How can a nanobody's loops grip a surface that mixes exposed charges with greasy side chains? This site, on a DUF3874 domain-containing protein from Paraprevotella, offered an acidic loop, strands bearing leucine and valine, and a helical stretch carrying both kinds of charge.

Target sequence: CPAEEAFARHFRAARPDEEALSVSLPELIALLRKRQPGTLTSIGMQEFSRALVAAGVERRHTEKGNRYQIVPLKTSNSYNQHFCKKS

Starting nanobody: EVQLVESGGGLVQAGGFLRLSCELRGSITNILSMAWFRQAPGKEREFVAGMVLEESYAEFVKGRFTISRDNAKSTVYLQMSSLKPEDTAIYFCARKKKLDVGPFRPEDLYWGRGTQVTVSS

Computed backbone of the complex, before any changes:
């Protein structure tokens, strides 16, 4: 859950009519590592992708790969318990 | 339908400071992928500062300017300090047409009308 917890700490899923930042999974991981240096050493890419989609993050298929529609949180470190308890 | 309105420009002596504001008007849900550019007389527009998620700056800024935002006011700022005569230009607020993490290419941006900054020696 470290990558999922890091995501929820800094971002959320975009709503359907909301302007969103469109990122690839490698781009998102780079953003998270920059915000939490040294804490995201090993990331299960398929597992992370599935967790994002399960949390409502829109995944768009493009010729250059999958892109995820995300919104930065307005306040960092808000209560973010949306991912890790679905199973 | 996105409108960018710059303000805060003016005449200031070298070494002084100004804060430029860019209000986003229209149906804006988030402040994303914003930048400041400038254009001096006879020159092309050049990148000054940008903010996708994190701040980026042109080399000539050298720590003198800071880009920031206030989501409640739908406003992006450029705080300028240690101003020099060569900073004299029209300053433009800009927003990416596609909200991604790539570079700020002028042809991919919506532009404001600009605000004049004049730095006297």
């Amino acid at each position: 859950c470290p990558a999922e917890e890091a995501f929820a700490r800094h971002f959320r899923a975009a709503r359907p009519d909301e302007e969103a930042l469109s990122v690839s999974l490698p781009e998102l991981i780079a953003l998270l590592r920059k915000r939490q240096p040294g804490t995201l050493t090993s990331i299960g890419m398929q597992e992370f992708s599935r967790a994002l989609v399960a949390a409502g993050v829109e995944r768009r298929h493009t010729e250059k790969g999958n892109r995820y529609q995300i919104v930065p949180l307005k306040t960092s470190n808000s209560y973010n318990q949306h991912f890790c308890k679905k199973s | 339908e996105v409108q960018l309105v710059e303000s805060g420009g003016g005449l200031v002596q070298a070494g002084g400071f100004l804060r430029l504001s860019c209000e986003l008007r229209g149906s804006i849900t988030n402040i994303l992928s914003m930048a400041w550019f400038r254009q001096a007389p006879g020159k092309e527009r050049e990148f000054v500062a940008g903010m996708v998620l994190e701040e980026s700056y042109a080399e000539f800024v050298k720590g003198r300017f800071t880009i920031s935002r206030d989501n409640a006011k739908s406003t992006v700022y450029l705080q300028m300090s240690s101003l020099k005569p060569e900073d004299t230009a029209i300053y433009f607020c800009a927003r990416k047409k596609k909200l991604d993490v790539g570079p700020f290419r002028p042809e991919d941006l919506y532009w404001g009308r600009g605000t004049q900054v004049t730095v006297s020696s």

Nothing was measured in a lab: every structure and every effect came from computational prediction. Numbering runs sequentially along each chain, not by an antibody scheme. Each mutant of the binder was compared with the reference, the best design up to that point.

The first mutation, p.Asn30His in CDR1, replaced an asparagine that hydrogen-bonded to the target's Glu18 and Glu19. Binding was predicted to suffer. The mutant could not be placed reliably, perhaps because the ring did not fit the starting loop's hydrogen-bond network.

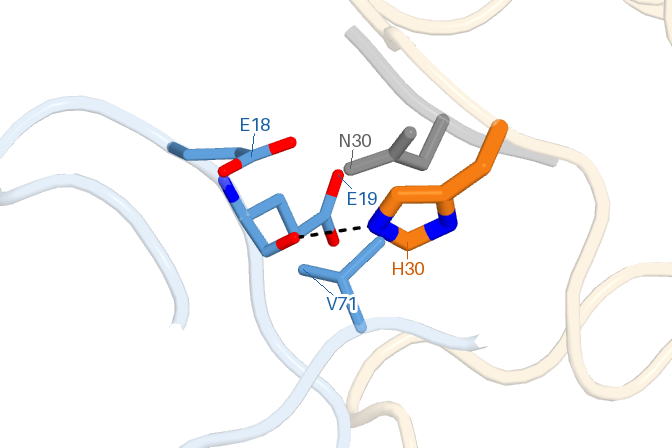
The p.Asn30His site beside target Glu18, Glu19 and Val71, with the old side chain gray, the new one orange and target residues blue. Throughout, dashed lines are the polar contacts of just the one model drawn; a bond that most other predictions lack is treated as absent in the text.

In CDR3, p.Arg95Lys altered a residue that formed a salt bridge with target Glu19. With it applied, modelled contact weakened. No dependable complex emerged; lysine kept the charge, but its shorter reach may have mattered in this arrangement.

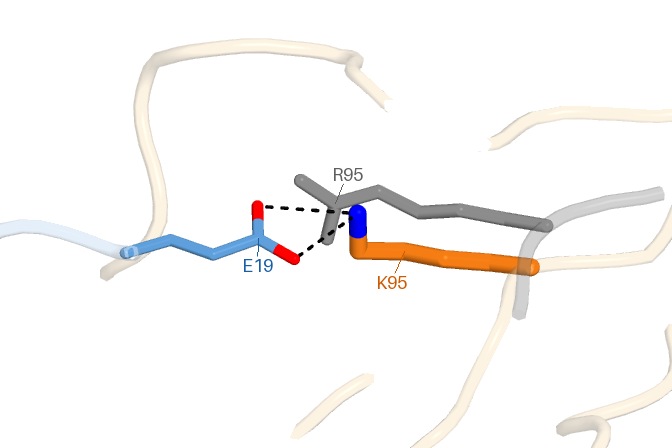
The p.Arg95Lys site with target Glu19.

The next mutant combined p.Ile28Arg, p.Asn30Arg, p.Leu32Trp and p.Glu54Trp. On the target, Ile28 had grazed Glu19, Asn30 had bonded to Glu18 and Glu19, Leu32 had rested on Ala20 and Pro72, and Glu54 had paired with Lys34. The set yielded a predicted binder about equal to the reference. Arg30 paired with target Glu18 but approached the like-charged Arg12. Trp32 additionally reached target Leu21 and Val71, while Trp54 traded the salt bridge for packing against Leu31, Lys34 and Arg35. Binder Thr29 lost hydrogen bonds, so gains and losses may have cancelled.

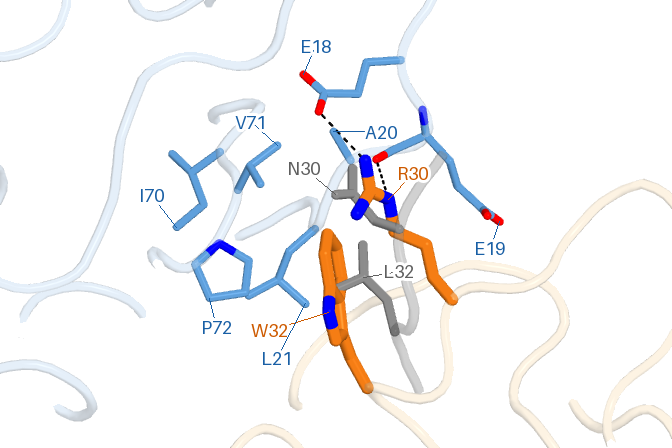
The p.Leu32Trp and p.Asn30Arg sites among target Glu18, Glu19, Ala20, Leu21, Val71 and Pro72.

Another mutant joined p.Ile28Asn, p.Thr29Ile, p.Asn30His and p.Val101Leu. Ile28 had been peripheral, Thr29 and Asn30 had hydrogen-bonded to the acidic loop, and Val101 in CDR3 had touched target Leu21 and Glu27. Predicted binding improved, and this became the reference. The binder repositioned and CDR1 gave up those hydrogen bonds, while Leu101 also reached target Val23 and Leu31. Fuller hydrophobic packing was a plausible cause, though this mutant alone could not apportion credit.

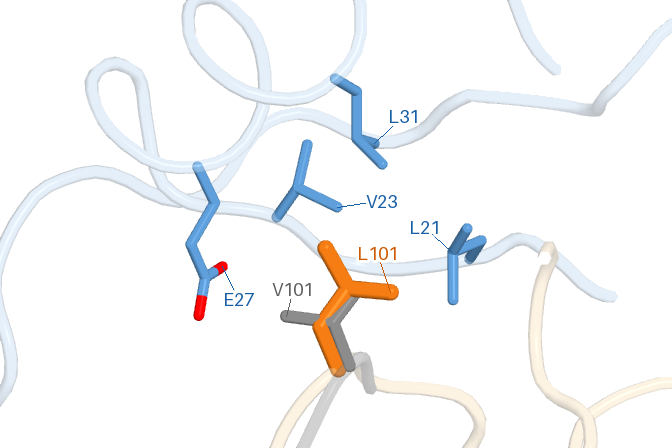
The p.Val101Leu site with target Leu21, Val23, Glu27 and Leu31.

In CDR2, p.Leu53Trp enlarged a leucine nestled among target Phe11, Leu21, Leu31 and Pro72. Contact was expected to weaken. Tryptophan picked up target His10 and Arg35 but left Leu21, suggesting that it was too bulky to sit where leucine had.

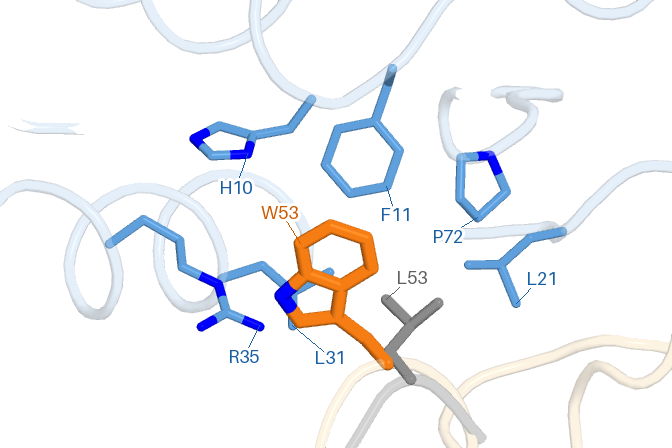
The p.Leu53Trp site with target His10, Phe11, Leu21, Leu31, Arg35 and Pro72.

The mutation p.Asp100Ser changed a CDR3 residue that only brushed target Leu21, Ser22 and Arg67. It yielded a looser binder in the prediction. The binder moved, and serine no longer approached Arg67. A weak electrostatic attraction may have been lost, but such faint contacts explained little.

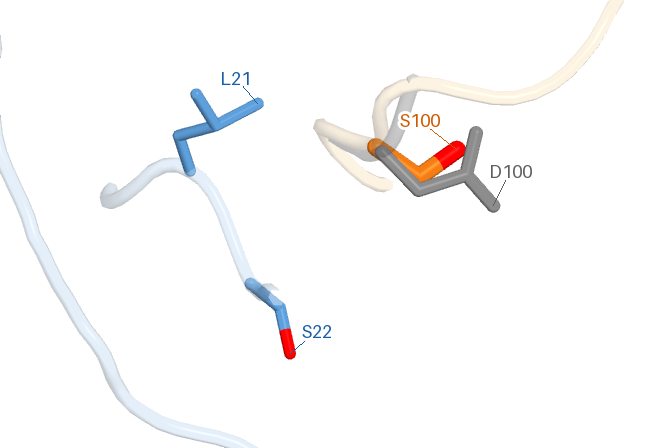
The p.Asp100Ser site near target Leu21 and Ser22, with the old binder laid onto the new pose.

With p.Leu101Tyr, an aromatic ring replaced the leucine seated against target Leu21, Val23, Glu27 and Leu31. Predicted binding suffered badly. No credible placement was found, probably because the large, rigid side chain overfilled this pocket.

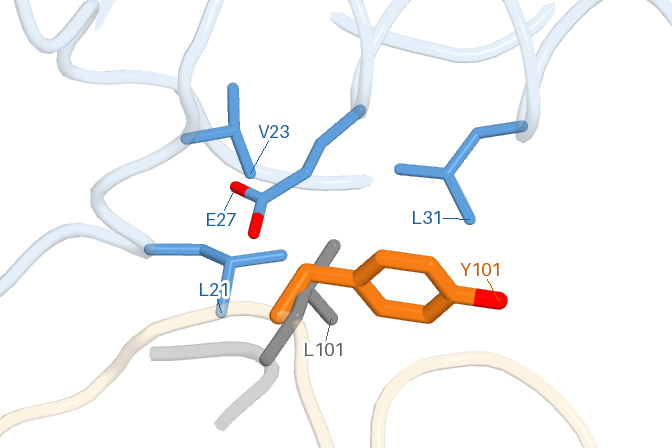
The p.Leu101Tyr site with target Leu21, Val23, Glu27 and Leu31.

The reversion p.Leu101Val shortened that same pocket residue. When it was applied, computed contact weakened. The binder shifted, and valine touched only target Glu27. This isolated leucine's contribution to the reference, apparently its reach to the hydrophobic side chains.

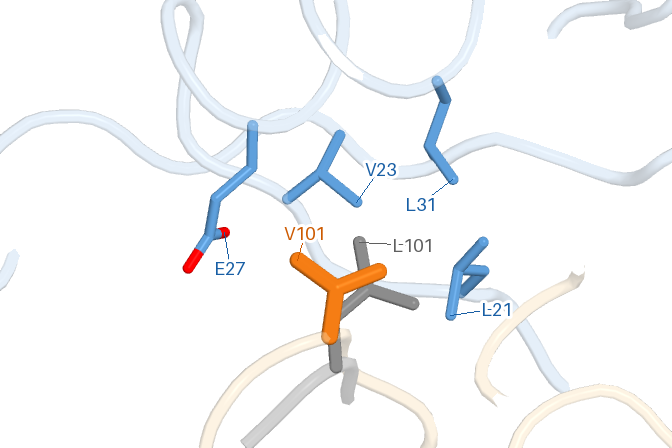
The p.Leu101Val site with target Leu21, Val23, Glu27 and Leu31.

In CDR2, p.Glu54Gly removed a carboxylate that by now paired with both Lys34 and Arg35 of the target. The result was a looser predicted binder. Glycine made no lasting contact, so the lost charge pairing was the likely cost, perhaps along with added loop flexibility.

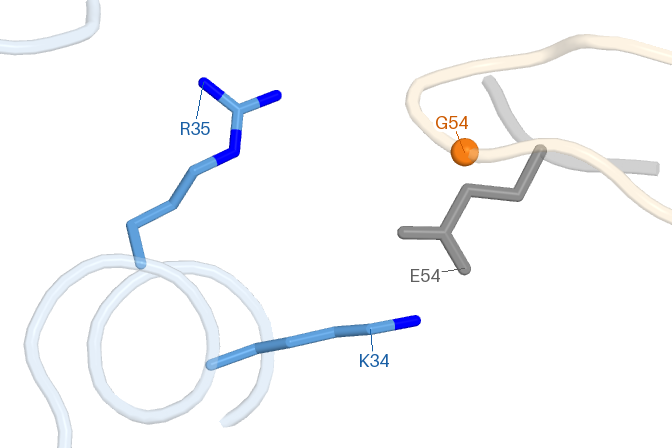
The p.Glu54Gly site with target Lys34 and Arg35.

The mutation p.Leu101Ile swapped the leucine lying against target Leu21, Val23, Glu27 and Leu31 for its isomer. Modelled binding suffered. The binder resettled and the contact with Val23 disappeared. Isoleucine branches nearer the backbone, which suggested that shape mattered as well as greasiness.

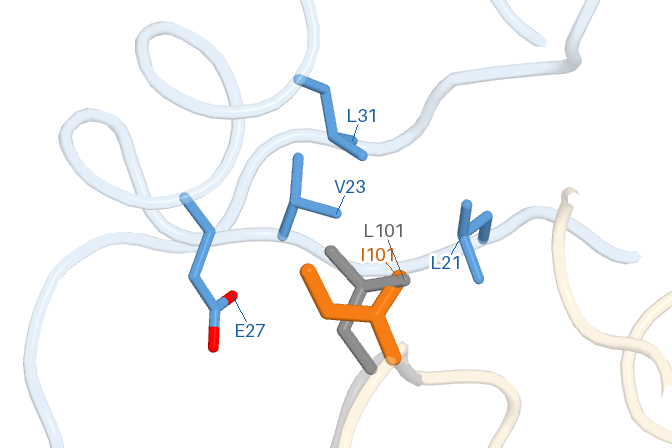
The p.Leu101Ile site with target Leu21, Val23, Glu27 and Leu31.

Back in CDR1, p.His30Asn reverted a histidine that leaned on target Glu19. Contact was expected to persist essentially unchanged, and histidine stayed. In a shifted arrangement, asparagine hydrogen-bonded to the Glu19 backbone, apparently a fair exchange for the ring's packing.

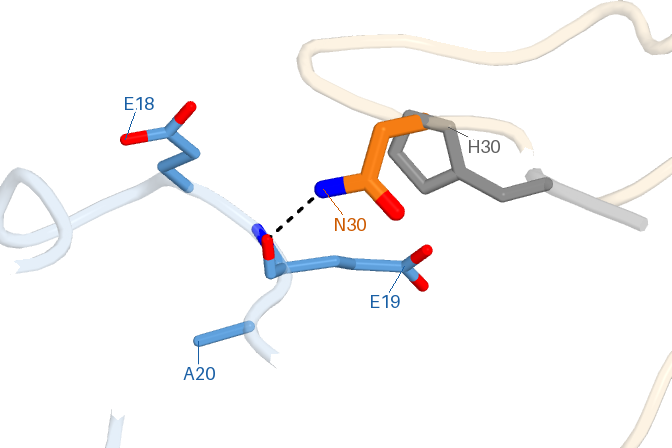
The p.His30Asn site with target Glu18, Glu19 and Ala20.

The mutations p.Ile29Lys, p.Leu99Met, p.Asp100Ile and p.Leu101Gln came together. Ile29 and Asp100 had been marginal contacts, Leu101 had filled the pocket, and Leu99 had lain along target Glu19, Ala20 and Leu21, bonding backbone to backbone with Ser22. They yielded a far looser predicted binder. The complex could not be modelled with confidence. A polar glutamine in the greasy pocket was one suspect, but no single mutation could be blamed.

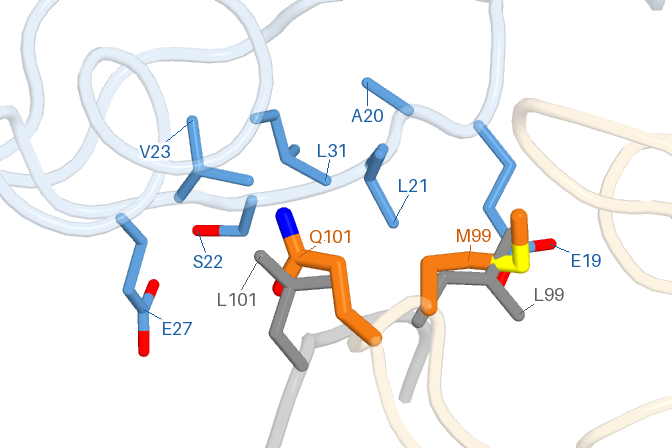
The p.Leu99Met and p.Leu101Gln sites with target Glu19 to Val23, Glu27 and Leu31.

Next, p.Arg95Lys was tried on the current reference, where arginine still paired with target Glu19. Predicted binding improved, and the mutant became the reference. Lysine kept the salt bridge, while binder Asn28 gained contact with target Asp17 and a backbone hydrogen bond to Glu19, and binder Ile29 settled against Glu19. The slimmer cation may have let the remodelled CDR1 draw closer. The same mutation had hurt the starting design, so its value depended on the surrounding residues.

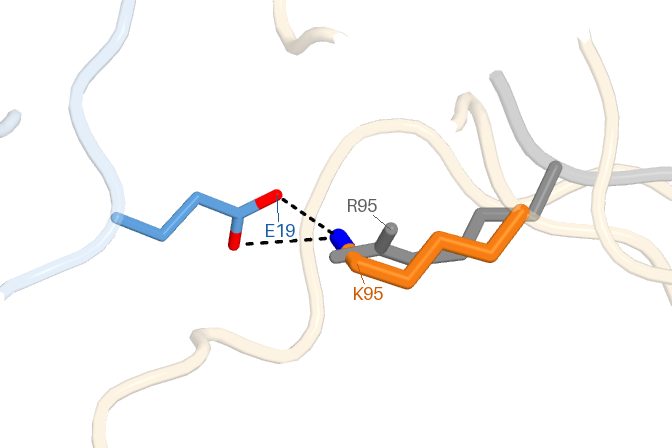
The p.Arg95Lys site beside target Glu19.

On this background, p.Leu101Ile again replaced the leucine touching target Leu21, Val23, Glu27 and Leu31. Computed contact weakened. This time isoleucine kept Val23 but lost Leu21; it seemed unable to span the whole pocket in either setting.

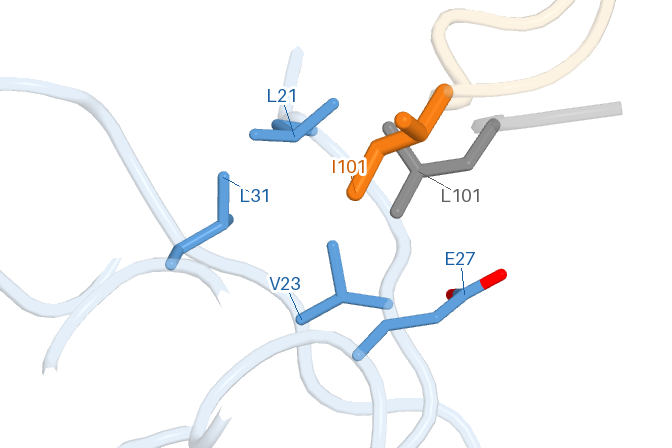
The p.Leu101Ile site amid target Leu21, Val23, Glu27 and Leu31.

In CDR2, p.Glu55Thr changed a residue with no persistent contact with the target. It yielded a predicted binder equivalent to the reference and was not kept. Threonine made no contact either, so this charge probably mattered little.

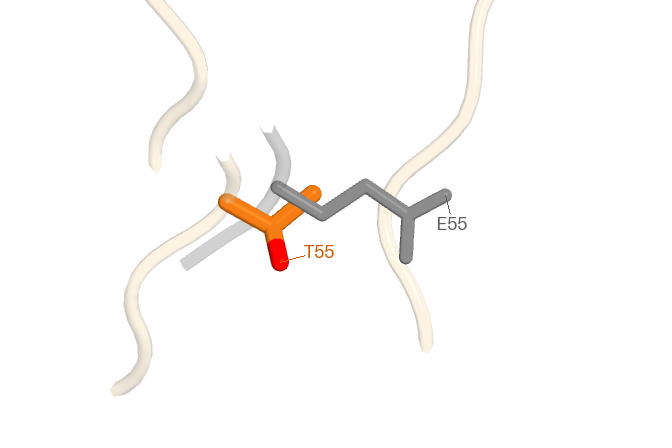
The p.Glu55Thr site, with no target residue near enough to draw.

The reversion p.His30Asn was retested, now that histidine hydrogen-bonded to target Glu18 and Glu19 and touched Val71. Predicted binding was about the same, and the reference stood. The binder shifted, asparagine bonded to Glu19, and binder Leu53 picked up target Phe11. Either polar residue evidently could serve here.

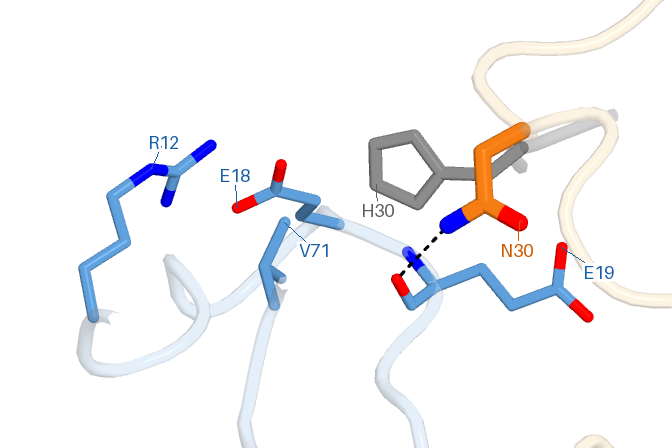
The p.His30Asn site with target Arg12, Glu18, Glu19 and Val71.

The mutation p.Leu101His put an imidazole in place of the leucine held by target Leu21, Val23, Glu27 and Leu31. Contact was expected to weaken sharply. No trustworthy complex formed in the model. As with tyrosine, a flat ring with polar atoms probably suited this pocket poorly.

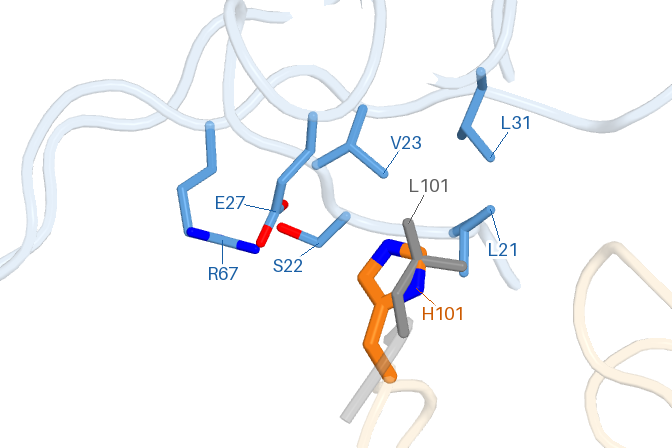
The p.Leu101His site with target Leu21, Ser22, Val23, Glu27, Leu31 and Arg67.

With p.His30Ile, an aliphatic residue replaced the histidine engaging target Glu18, Glu19 and Val71. This yielded a looser modelled binder. Isoleucine merely skimmed Glu19, and binder Ile29 lost its hold there too. Unlike histidine or asparagine, its side chain could not hydrogen-bond to the acidic loop, a likely reason for the loss.

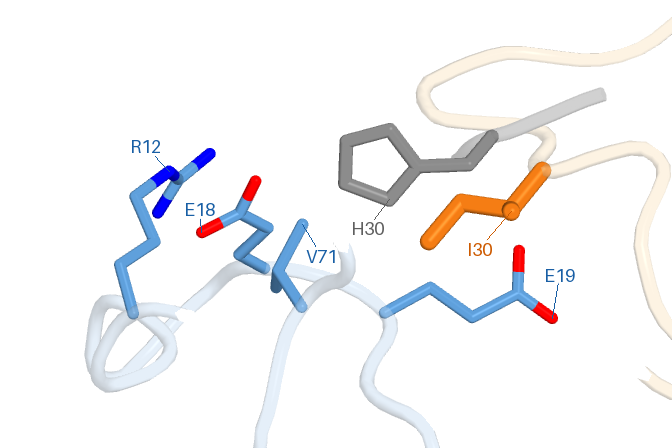
The p.His30Ile site with target Arg12, Glu18, Glu19 and Val71.

In CDR1, p.Ser33Gly trimmed a serine that made no sustained contact with the target. Predicted binding improved greatly, and the mutant became the reference. Glycine did not engage the target either, so contacts did not explain the gain. It may have relieved crowding or freed the backbone at the base of the loop.

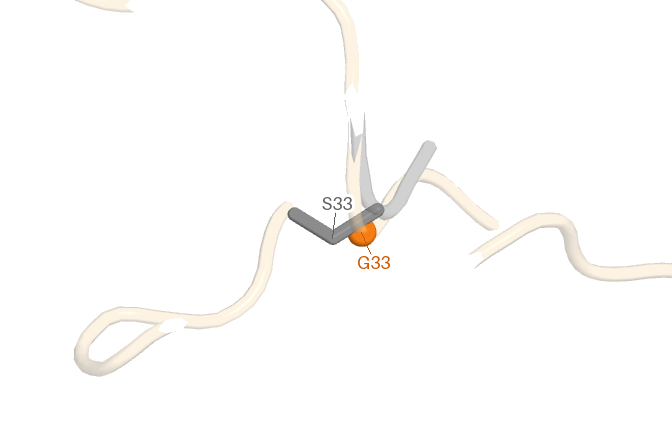
The p.Ser33Gly site, with no target residue near enough to draw.

That mutant was the best design overall, carrying p.Ile28Asn, p.Thr29Ile, p.Asn30His, p.Ser33Gly, p.Arg95Lys and p.Val101Leu. It was predicted to bind far better than the start, with a confidently modelled interface.

Final nanobody: EVQLVESGGGLVQAGGFLRLSCELRGSNIHILGMAWFRQAPGKEREFVAGMVLEESYAEFVKGRFTISRDNAKSTVYLQMSSLKPEDTAIYFCAKKKKLDLGPFRPEDLYWGRGTQVTVSS

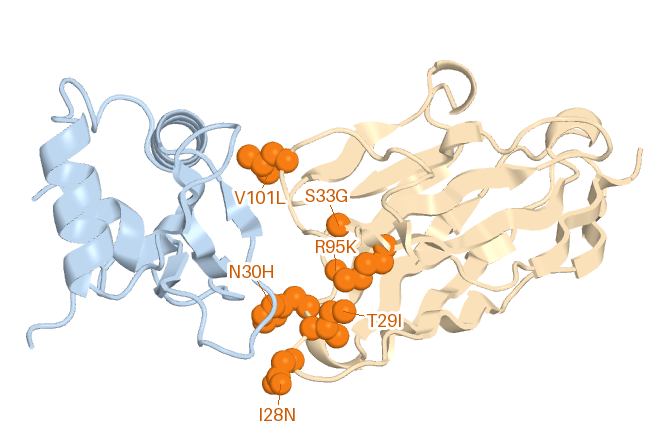
The whole final complex, with the target pale blue, the binder pale orange and side chains that differ from the start as orange spheres.

For this target, the predictions favored a hydrophobic center flanked by matched charges. Binder position 101 wanted leucine, spanning target Leu21, Val23, Glu27 and Leu31. Leu53 covered the same patch from CDR2, and Leu99 lay along the target's strand with a backbone bond to Ser22. On one flank, binder Glu54 met target Lys34. On the other, the acidic loop was best served by Lys95 pairing with Glu19, histidine or asparagine at position 30, and Asn28 bonding to the target's backbone. Lysine's advantage appeared only after CDR1 and position 101 had changed. Outside the contacts, the predictions favored glycine at 33 and keeping Asp100 at the rim. They argued against rings or beta-branched residues at 101, tryptophan at 53, isoleucine at 30, and stripping away the side chain at 54.